The target was a glutathione binding-like protein from Vibrio: ASELVRTALEQAKVEMWHRVVEFQGLYAGFQAFRNISGIYKDRENCIVEWGYESRNRVGAFLPILDERLSESEYLATDAFTIVDITAYIFIEFAENALELTVLKDYSNIARWFKSVEQRPSFHRGA

The starting design was a 67-residue minibinder: QRRAAPRILARFLRAYRKLIIREMAERERESDDPDDDDEELRRLTPEVWITLEFLELNMWLLPDDDD

Folding the sequences together gives this model.
């Protein structure tokens, strides 16, 4: 009984948090990147102001993510899931492609990031 | 700097794809019990495939780099 309820709750958390990270983190970051960098200027009208607004929205998402990680060891549940992979990539993208200061400013994100990065699937000793 | 954008994005998309694949292989190896119905792994499979489709589309859309 408790296993069935736990499994359903965990599925709901994984689906919800994955959509949240994808939409508010990764997608917003891609909007910032494509409009600021002009990577697709040969096929779309790049709007630099929207790029910077999208980066501001990424920045506004970071404290929400940090607060979630203050309440939970991993993003979606108490176990590692695909949401942690997506969020890890999002944080690396935010720091390196969008030049946002994340790991210095958000201690719960930093703690979680270092924990995730120690997994064998991730680059050890990066 | 602007000329580096396709390489930057490609690097992140490849890293994302690689991590997903490695974690799928790791989870399959850790769950090497074919009769065990792991509901959590089952739920992750659709999320993984949707994410991989997203990555494939973005890799395919990258502009050509004529260096």
């Amino acid at each position: 009984a408790s296993e069935l309820v736990r499994t359903a709750l965990e599925q709901a958390k994984v689906e919800m948090w994955h959509r949240v990270v994808e939409f508010q983190g990764l997608y917003a970051g891609f909007q910032a990147f494509r409009n600021i960098s002009g990577i697709y200027k040969d096929r779309e009208n790049c709007i630099v102001e929207w790029g910077y607004e999208s980066r501001n929205r990424v920045g506004a998402f970071l404290p929400i993510l940090d607060e979630r990680l203050s309440e939970s060891e991993y993003l979606a549940t108490d176990a590692f899931t695909i949401v942690d992979i997506t969020a890890y990539i999002f944080i690396e993208f935010a720091e390196n492609a969008l030049e946002l200061t994340v790991l210095k400013d958000y201690s719960n994100i930093a703690r979680w990031f270092k924990s995730v990065e120690q997994r064998p699937s991730f680059h050890r000793g990066a | 700097q602007r000329r580096a954008a396709p390489r930057i994005l490609a690097r992140f998309l490849r890293a994302y794809r690689k991590l997903i694949i490695r974690e799928m292989a790791e989870r399959e190896r850790e769950s090497d019990d074919p009769d065990d119905d792991d509901e959590e792994l089952r739920r992750l499979t659709p999320e993984v495939w949707i994410t991989l489709e997203f990555l494939e589309l973005n890799m395919w859309l990258l502009p050509d780099d004529d260096d």

The site was largely helical and hydrophobic, running from target F30, F33 and I39 across F93, I89 and I85 to F80 and F122, with charges at E92 and R119. Binder helix 1 lay along it, while helix 2 reached target E15, H18 and I82. All structures and effects on binding were computed, and none was tested experimentally.

## Mutant 1

L19Y with E40M underperformed the starting design, our first incumbent, in silico. Binder L19 had nestled among target I85, Y88, I89 and F122, whereas loop residue E40 had no stable partner. Tyrosine may have crowded that pocket, but the mutant could not be placed reliably.

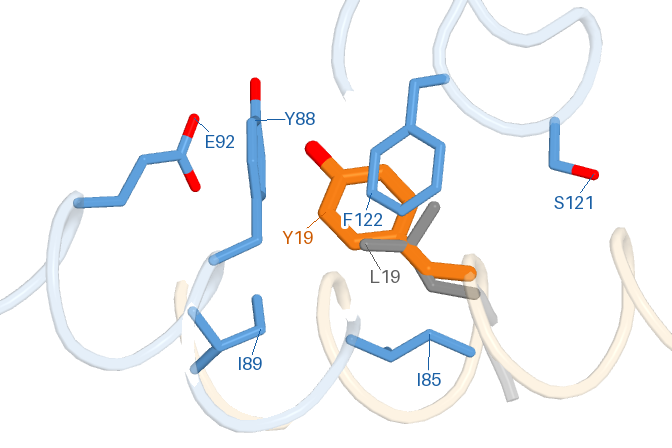
Binder L19Y, old side chain gray and new orange, with target I85, Y88, I89 and F122 in blue. Dashes in these pictures mark polar contacts in a single prediction; a bond that most other predictions lack is treated as absent in the text.

## Mutant 2

Predicted affinity fell with I8K, R22I and E47K. Binder I8 had rested on target F33, R22 on target S121, and E47 had hydrogen-bonded to target H18. Lysine might have seemed a good partner for nearby target E15, but no dependable binding mode emerged to show which mutation hurt.

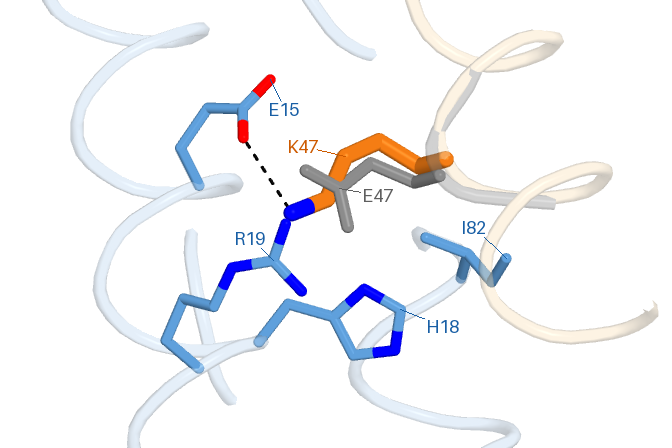
Binder E47K beside target E15, H18 and R19.

## Mutant 3

A15K and N58M raised predicted affinity sharply, and both entered the incumbent. The old residues had only grazed the target. In helix 1, K15 now lay against target I89 and formed a salt bridge with target E92, using both its aliphatic stem and its charged tip. In helix 2, M58 reached the ring of target F30. Either or both could explain the gain.

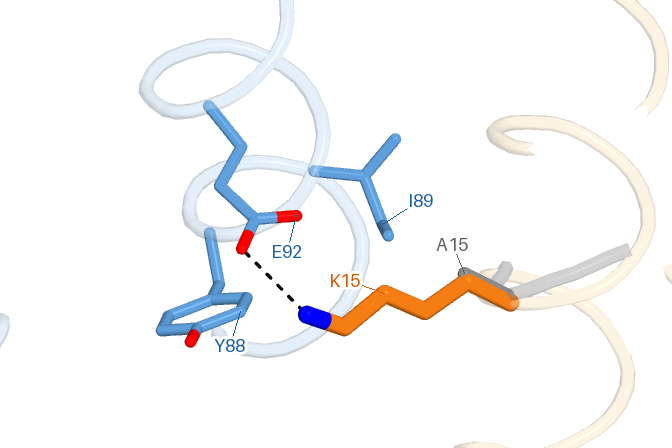
Binder A15K with target Y88, I89 and E92.

## Mutant 4

I21E, E26Y and R43F together outperformed the incumbent in silico and were kept. Binder position 21 stayed out of the interface, while Y26 settled on target P120, which glutamate had merely brushed. Binder loop residue R43, by then unpartnered, became a phenylalanine against target I82 and I85. Covering more nonpolar surface probably helped.

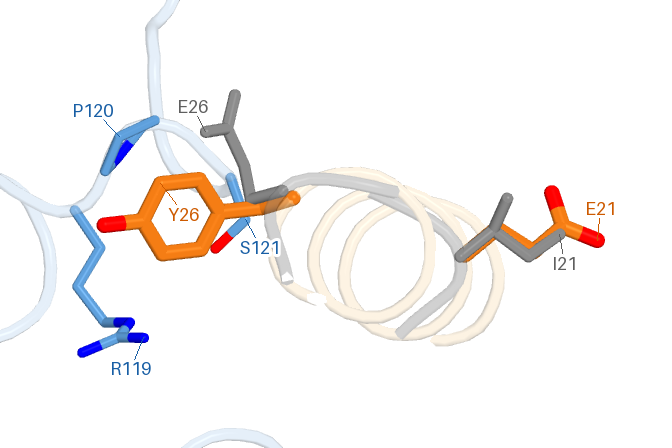
Binder E26Y and I21E, shown with target R119, P120 and S121.

## Mutant 5

The combination of F12L, I20V and E40D was computed to be unfavorable. Binder L12 retained target F93 but exchanged E92 for I89, V20 still met target I82 and I85, and D40 lost target T7. All three side chains shrank, so thinner packing was a plausible cause.

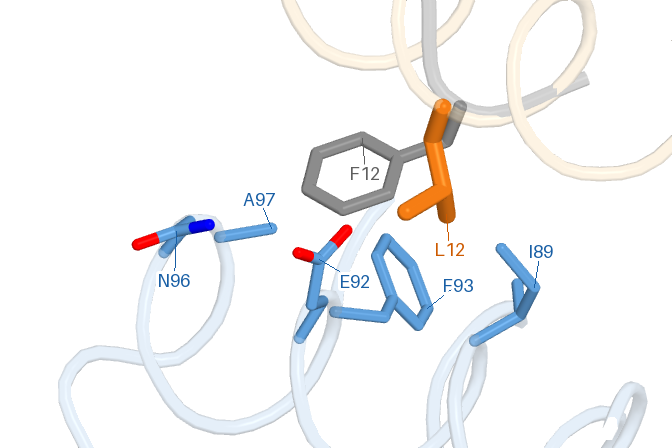
Binder F12L near target I89, E92 and F93.

## Mutant 6

With L9E, L19F and P63S, predicted affinity decreased steeply. Binder E9 gained a salt bridge to target R34 and a hydrogen bond to Y40, but gave up I39 and put a charge against F30. Binder F19 traded target I89 for V116 and S121, and S63 lost the proline's hold on target I39 and Y40. The whole binder shifted, and the new polar bonds apparently did not repay the disturbed packing.

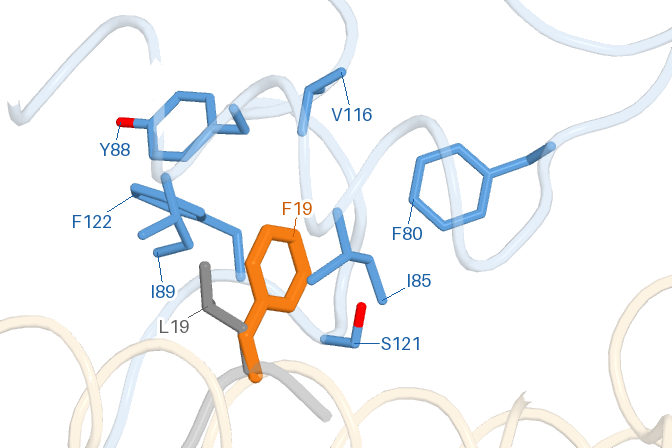
Binder L19F among target I85, Y88, V116, S121 and F122.

## Mutant 7

D36E alone was superior by the score and joined the incumbent. Neither acid at this loop position engaged the target consistently. Elsewhere, binder R2 approached the like-charged target K41 and binder E23 left target I85, so the contacts did not explain the gain.

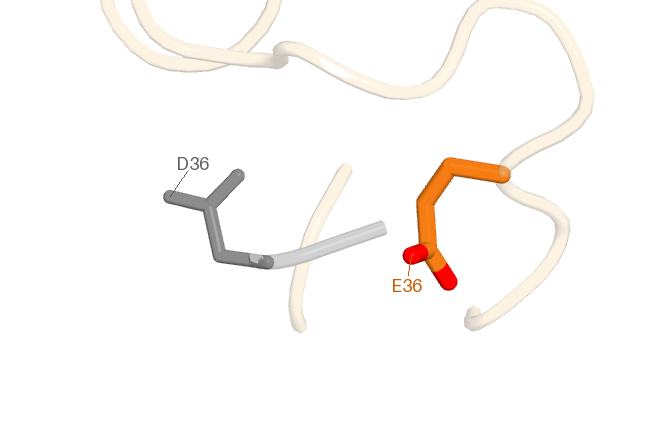
Binder D36E, with the old binder overlaid on the new pose and no target residue near enough to draw.

## Mutant 8

A5M with E23F underperformed by a wide margin in silico. Binder A5 had fitted against target F33 and I39, while E23 had made a salt bridge to target R119 and a hydrogen bond to S121. Phenylalanine could supply neither bond, and methionine may have been too large, though the new complex was too uncertain to check.

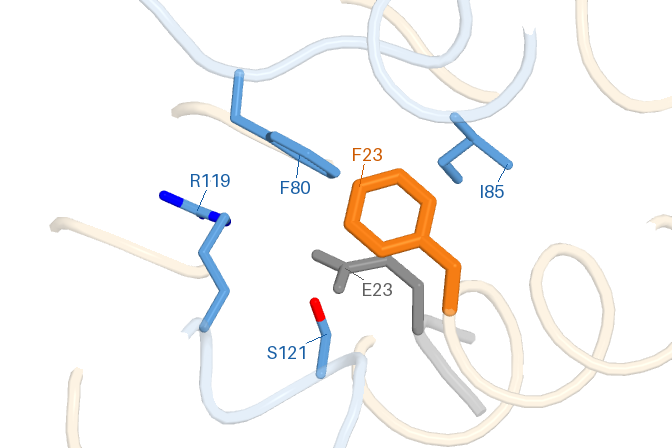
Binder E23F with target F80, I85, R119 and S121.

## Mutant 9

K15Y, Y26F and P63G were computed to be strongly unfavorable. Binder Y15 leaned on target Y88 and I89 but forfeited the salt bridge to E92, and binder G63 released target I39 and Y40. Since F26 still covered target P120, those two losses were the likelier causes.

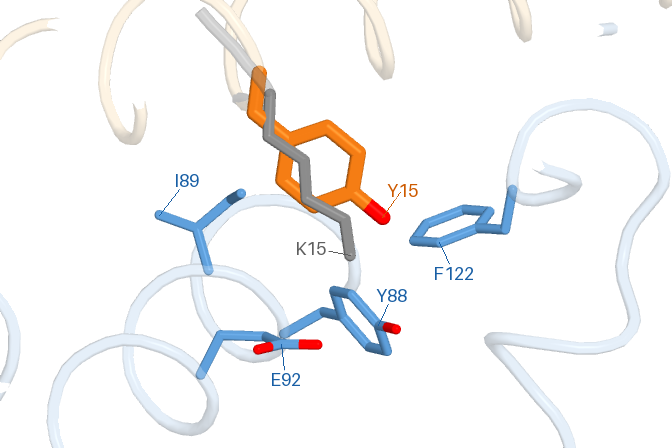
Binder K15Y beside target Y88, I89 and E92.

## Mutant 10

Predicted affinity fell a long way with R22Q, E47Q and L62N. Each amide found hydrogen bonds: Q22 to the backbone of target S121, Q47 to target E15 and H18, and N62 to target Y40. However, the salt bridge that binder E47 had by then formed with target R19 vanished, as did the backbone hydrogen bond from binder L61 to target R43. These may have been worth more than their replacements.

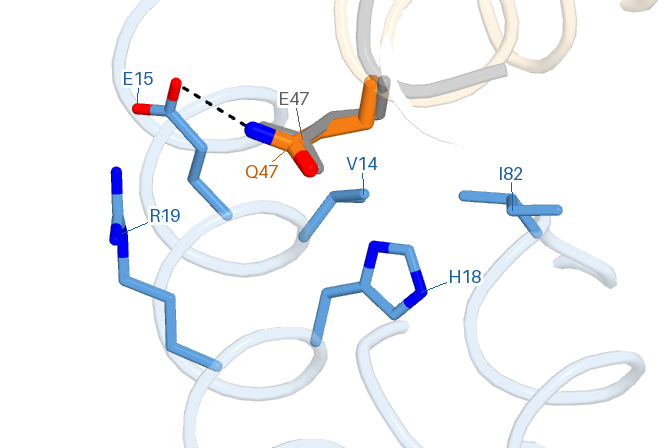
Binder E47Q near target E15, H18 and R19.

## Mutant 11

The single mutation F43L was inferior by the score. Binder F43 had spanned target T81, I82 and I85, whereas leucine sat against target Q11 and bonded to it through the backbone. This comparison isolated position 43, suggesting that the aromatic ring's reach onto the isoleucine patch mattered.

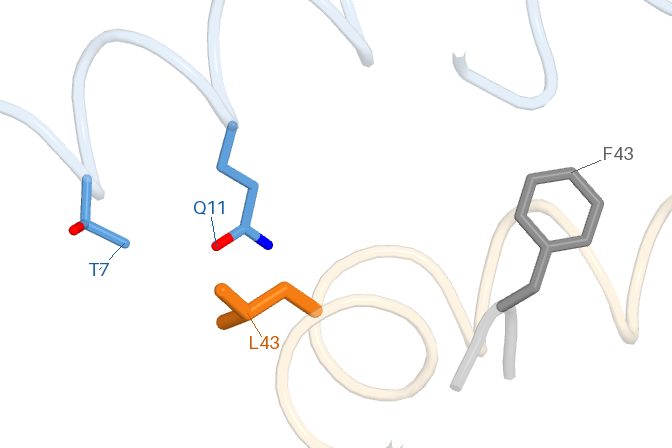
Binder F43L with target T7 and Q11, the old binder overlaid on the new pose.

## Mutant 12

Pairing L9F with Y26M decreased predicted affinity. Binder F9 kept target F30 and I39 and added F93, while M26 kept target P120 and added S121. The hydrogen bond from binder R27 to the backbone of target F80 disappeared, perhaps reflecting a small displacement of helix 1.

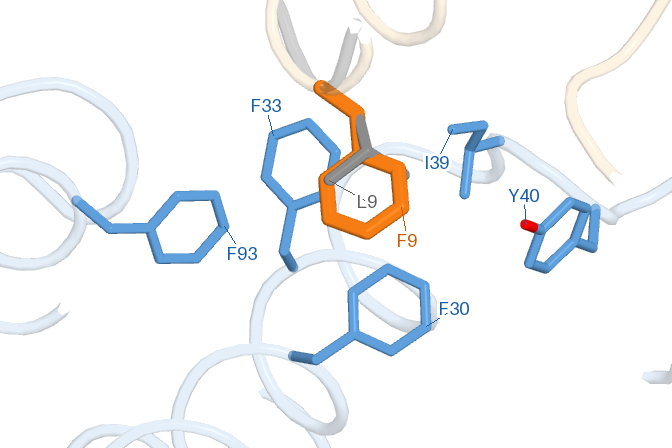
Binder L9F among target F30, I39 and F93.

## Mutant 13

L9F, this time with R22N, also underperformed in silico. The ring touched target F30, F33, I39 and F93, and binder N22 hydrogen-bonded to the backbone of target S121. These contacts offered no clear explanation, although the two L9F mutants together hinted that leucine fitted this aromatic cluster better.

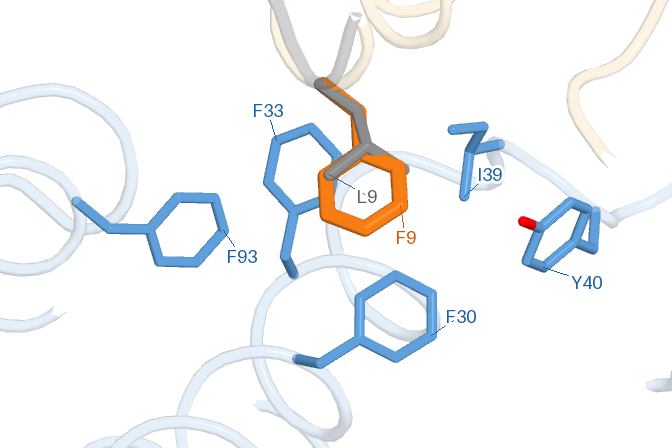
Binder L9F with target F30, F33, I39 and F93.

## Mutant 14

I8Y and R27Q lowered predicted affinity. Binder Y8 extended beyond target F33 to F93 and A97, while binder F12, a turn away, lost target E92. Q27 removed a like charge near target R119 but surrendered the hydrogen bond to the F80 backbone. Either disturbance could have contributed.

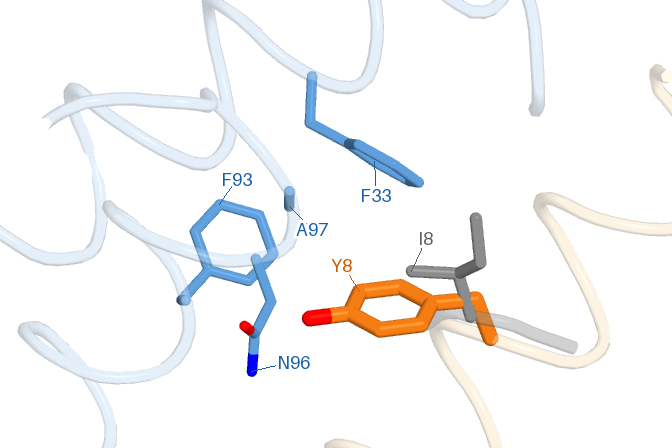
Binder I8Y beside target F33, F93 and A97.

## Mutant 15

Combined with I50R, I8Y was again inferior by the score. In helix 2, the previously unengaged position 50 gained a salt bridge to target E22 but came near the positive target R19. Tyrosine spread over target F33, F93, N96 and A97. In both I8Y mutants, binder F12 lost target E92 and binder L19 lost target I85, suggesting that the bulky ring reseated helix 1.

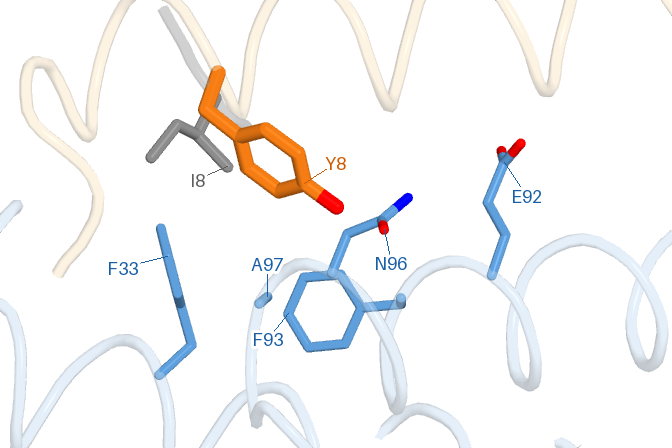
Binder I8Y with target F33, F93, N96 and A97.

## Mutant 16

A5G, E23M and E47R brought a large fall in predicted affinity. No trustworthy pose was obtained, leaving only the old contacts to reason from. The mutations removed the methyl group facing target F33 and I39, along with both acids that had paired with target R119 and R19. Glycine may also have loosened helix 1.

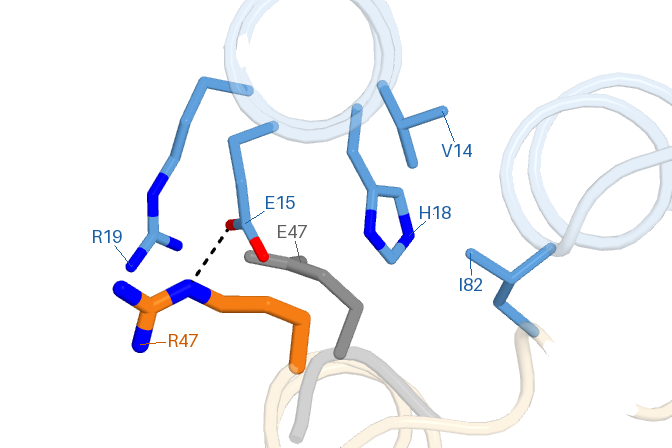
Binder E47R near target E15, H18 and R19.

## The resulting design

The best design carried A15K, I21E, E26Y, D36E, R43F and N58M, and far outperformed the start in silico, with a confidently predicted interface: QRRAAPRILARFLRKYRKLIEREMAYRERESDDPDEDDEELRFLTPEVWITLEFLELMMWLLPDDDD

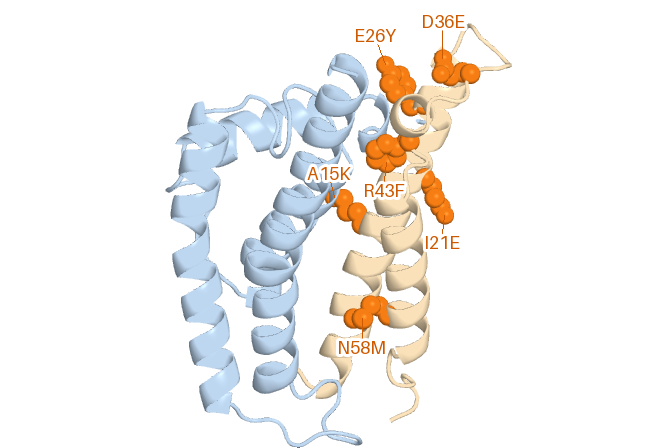
The whole final complex, target pale blue and binder pale orange, with side chains that differ from the start as orange spheres.

## What the target wanted

The predictions favored a closely fitted, mostly hydrophobic face on binder helix 1: small A5, aliphatic I8, L9, L19 and I20, and aromatic F12 and Y16, the last never varied. Around it they favored binder F43 on target I82 and I85, Y26 on target P120, M58 on target F30, and P63 on target I39 and Y40. The preferred charges were paired: binder K15 with target E92, binder E23 with target R119, and binder E47 with target R19.

They disfavored mutants that broke those salt bridges, put aromatic rings at binder positions 8, 9 or 19, charged positions 8 or 9, shrank F43, or replaced A5, R22 or P63, even when new contacts appeared. Only D36E and F43L were examined alone, so the other preferences remained inferences from combined mutations.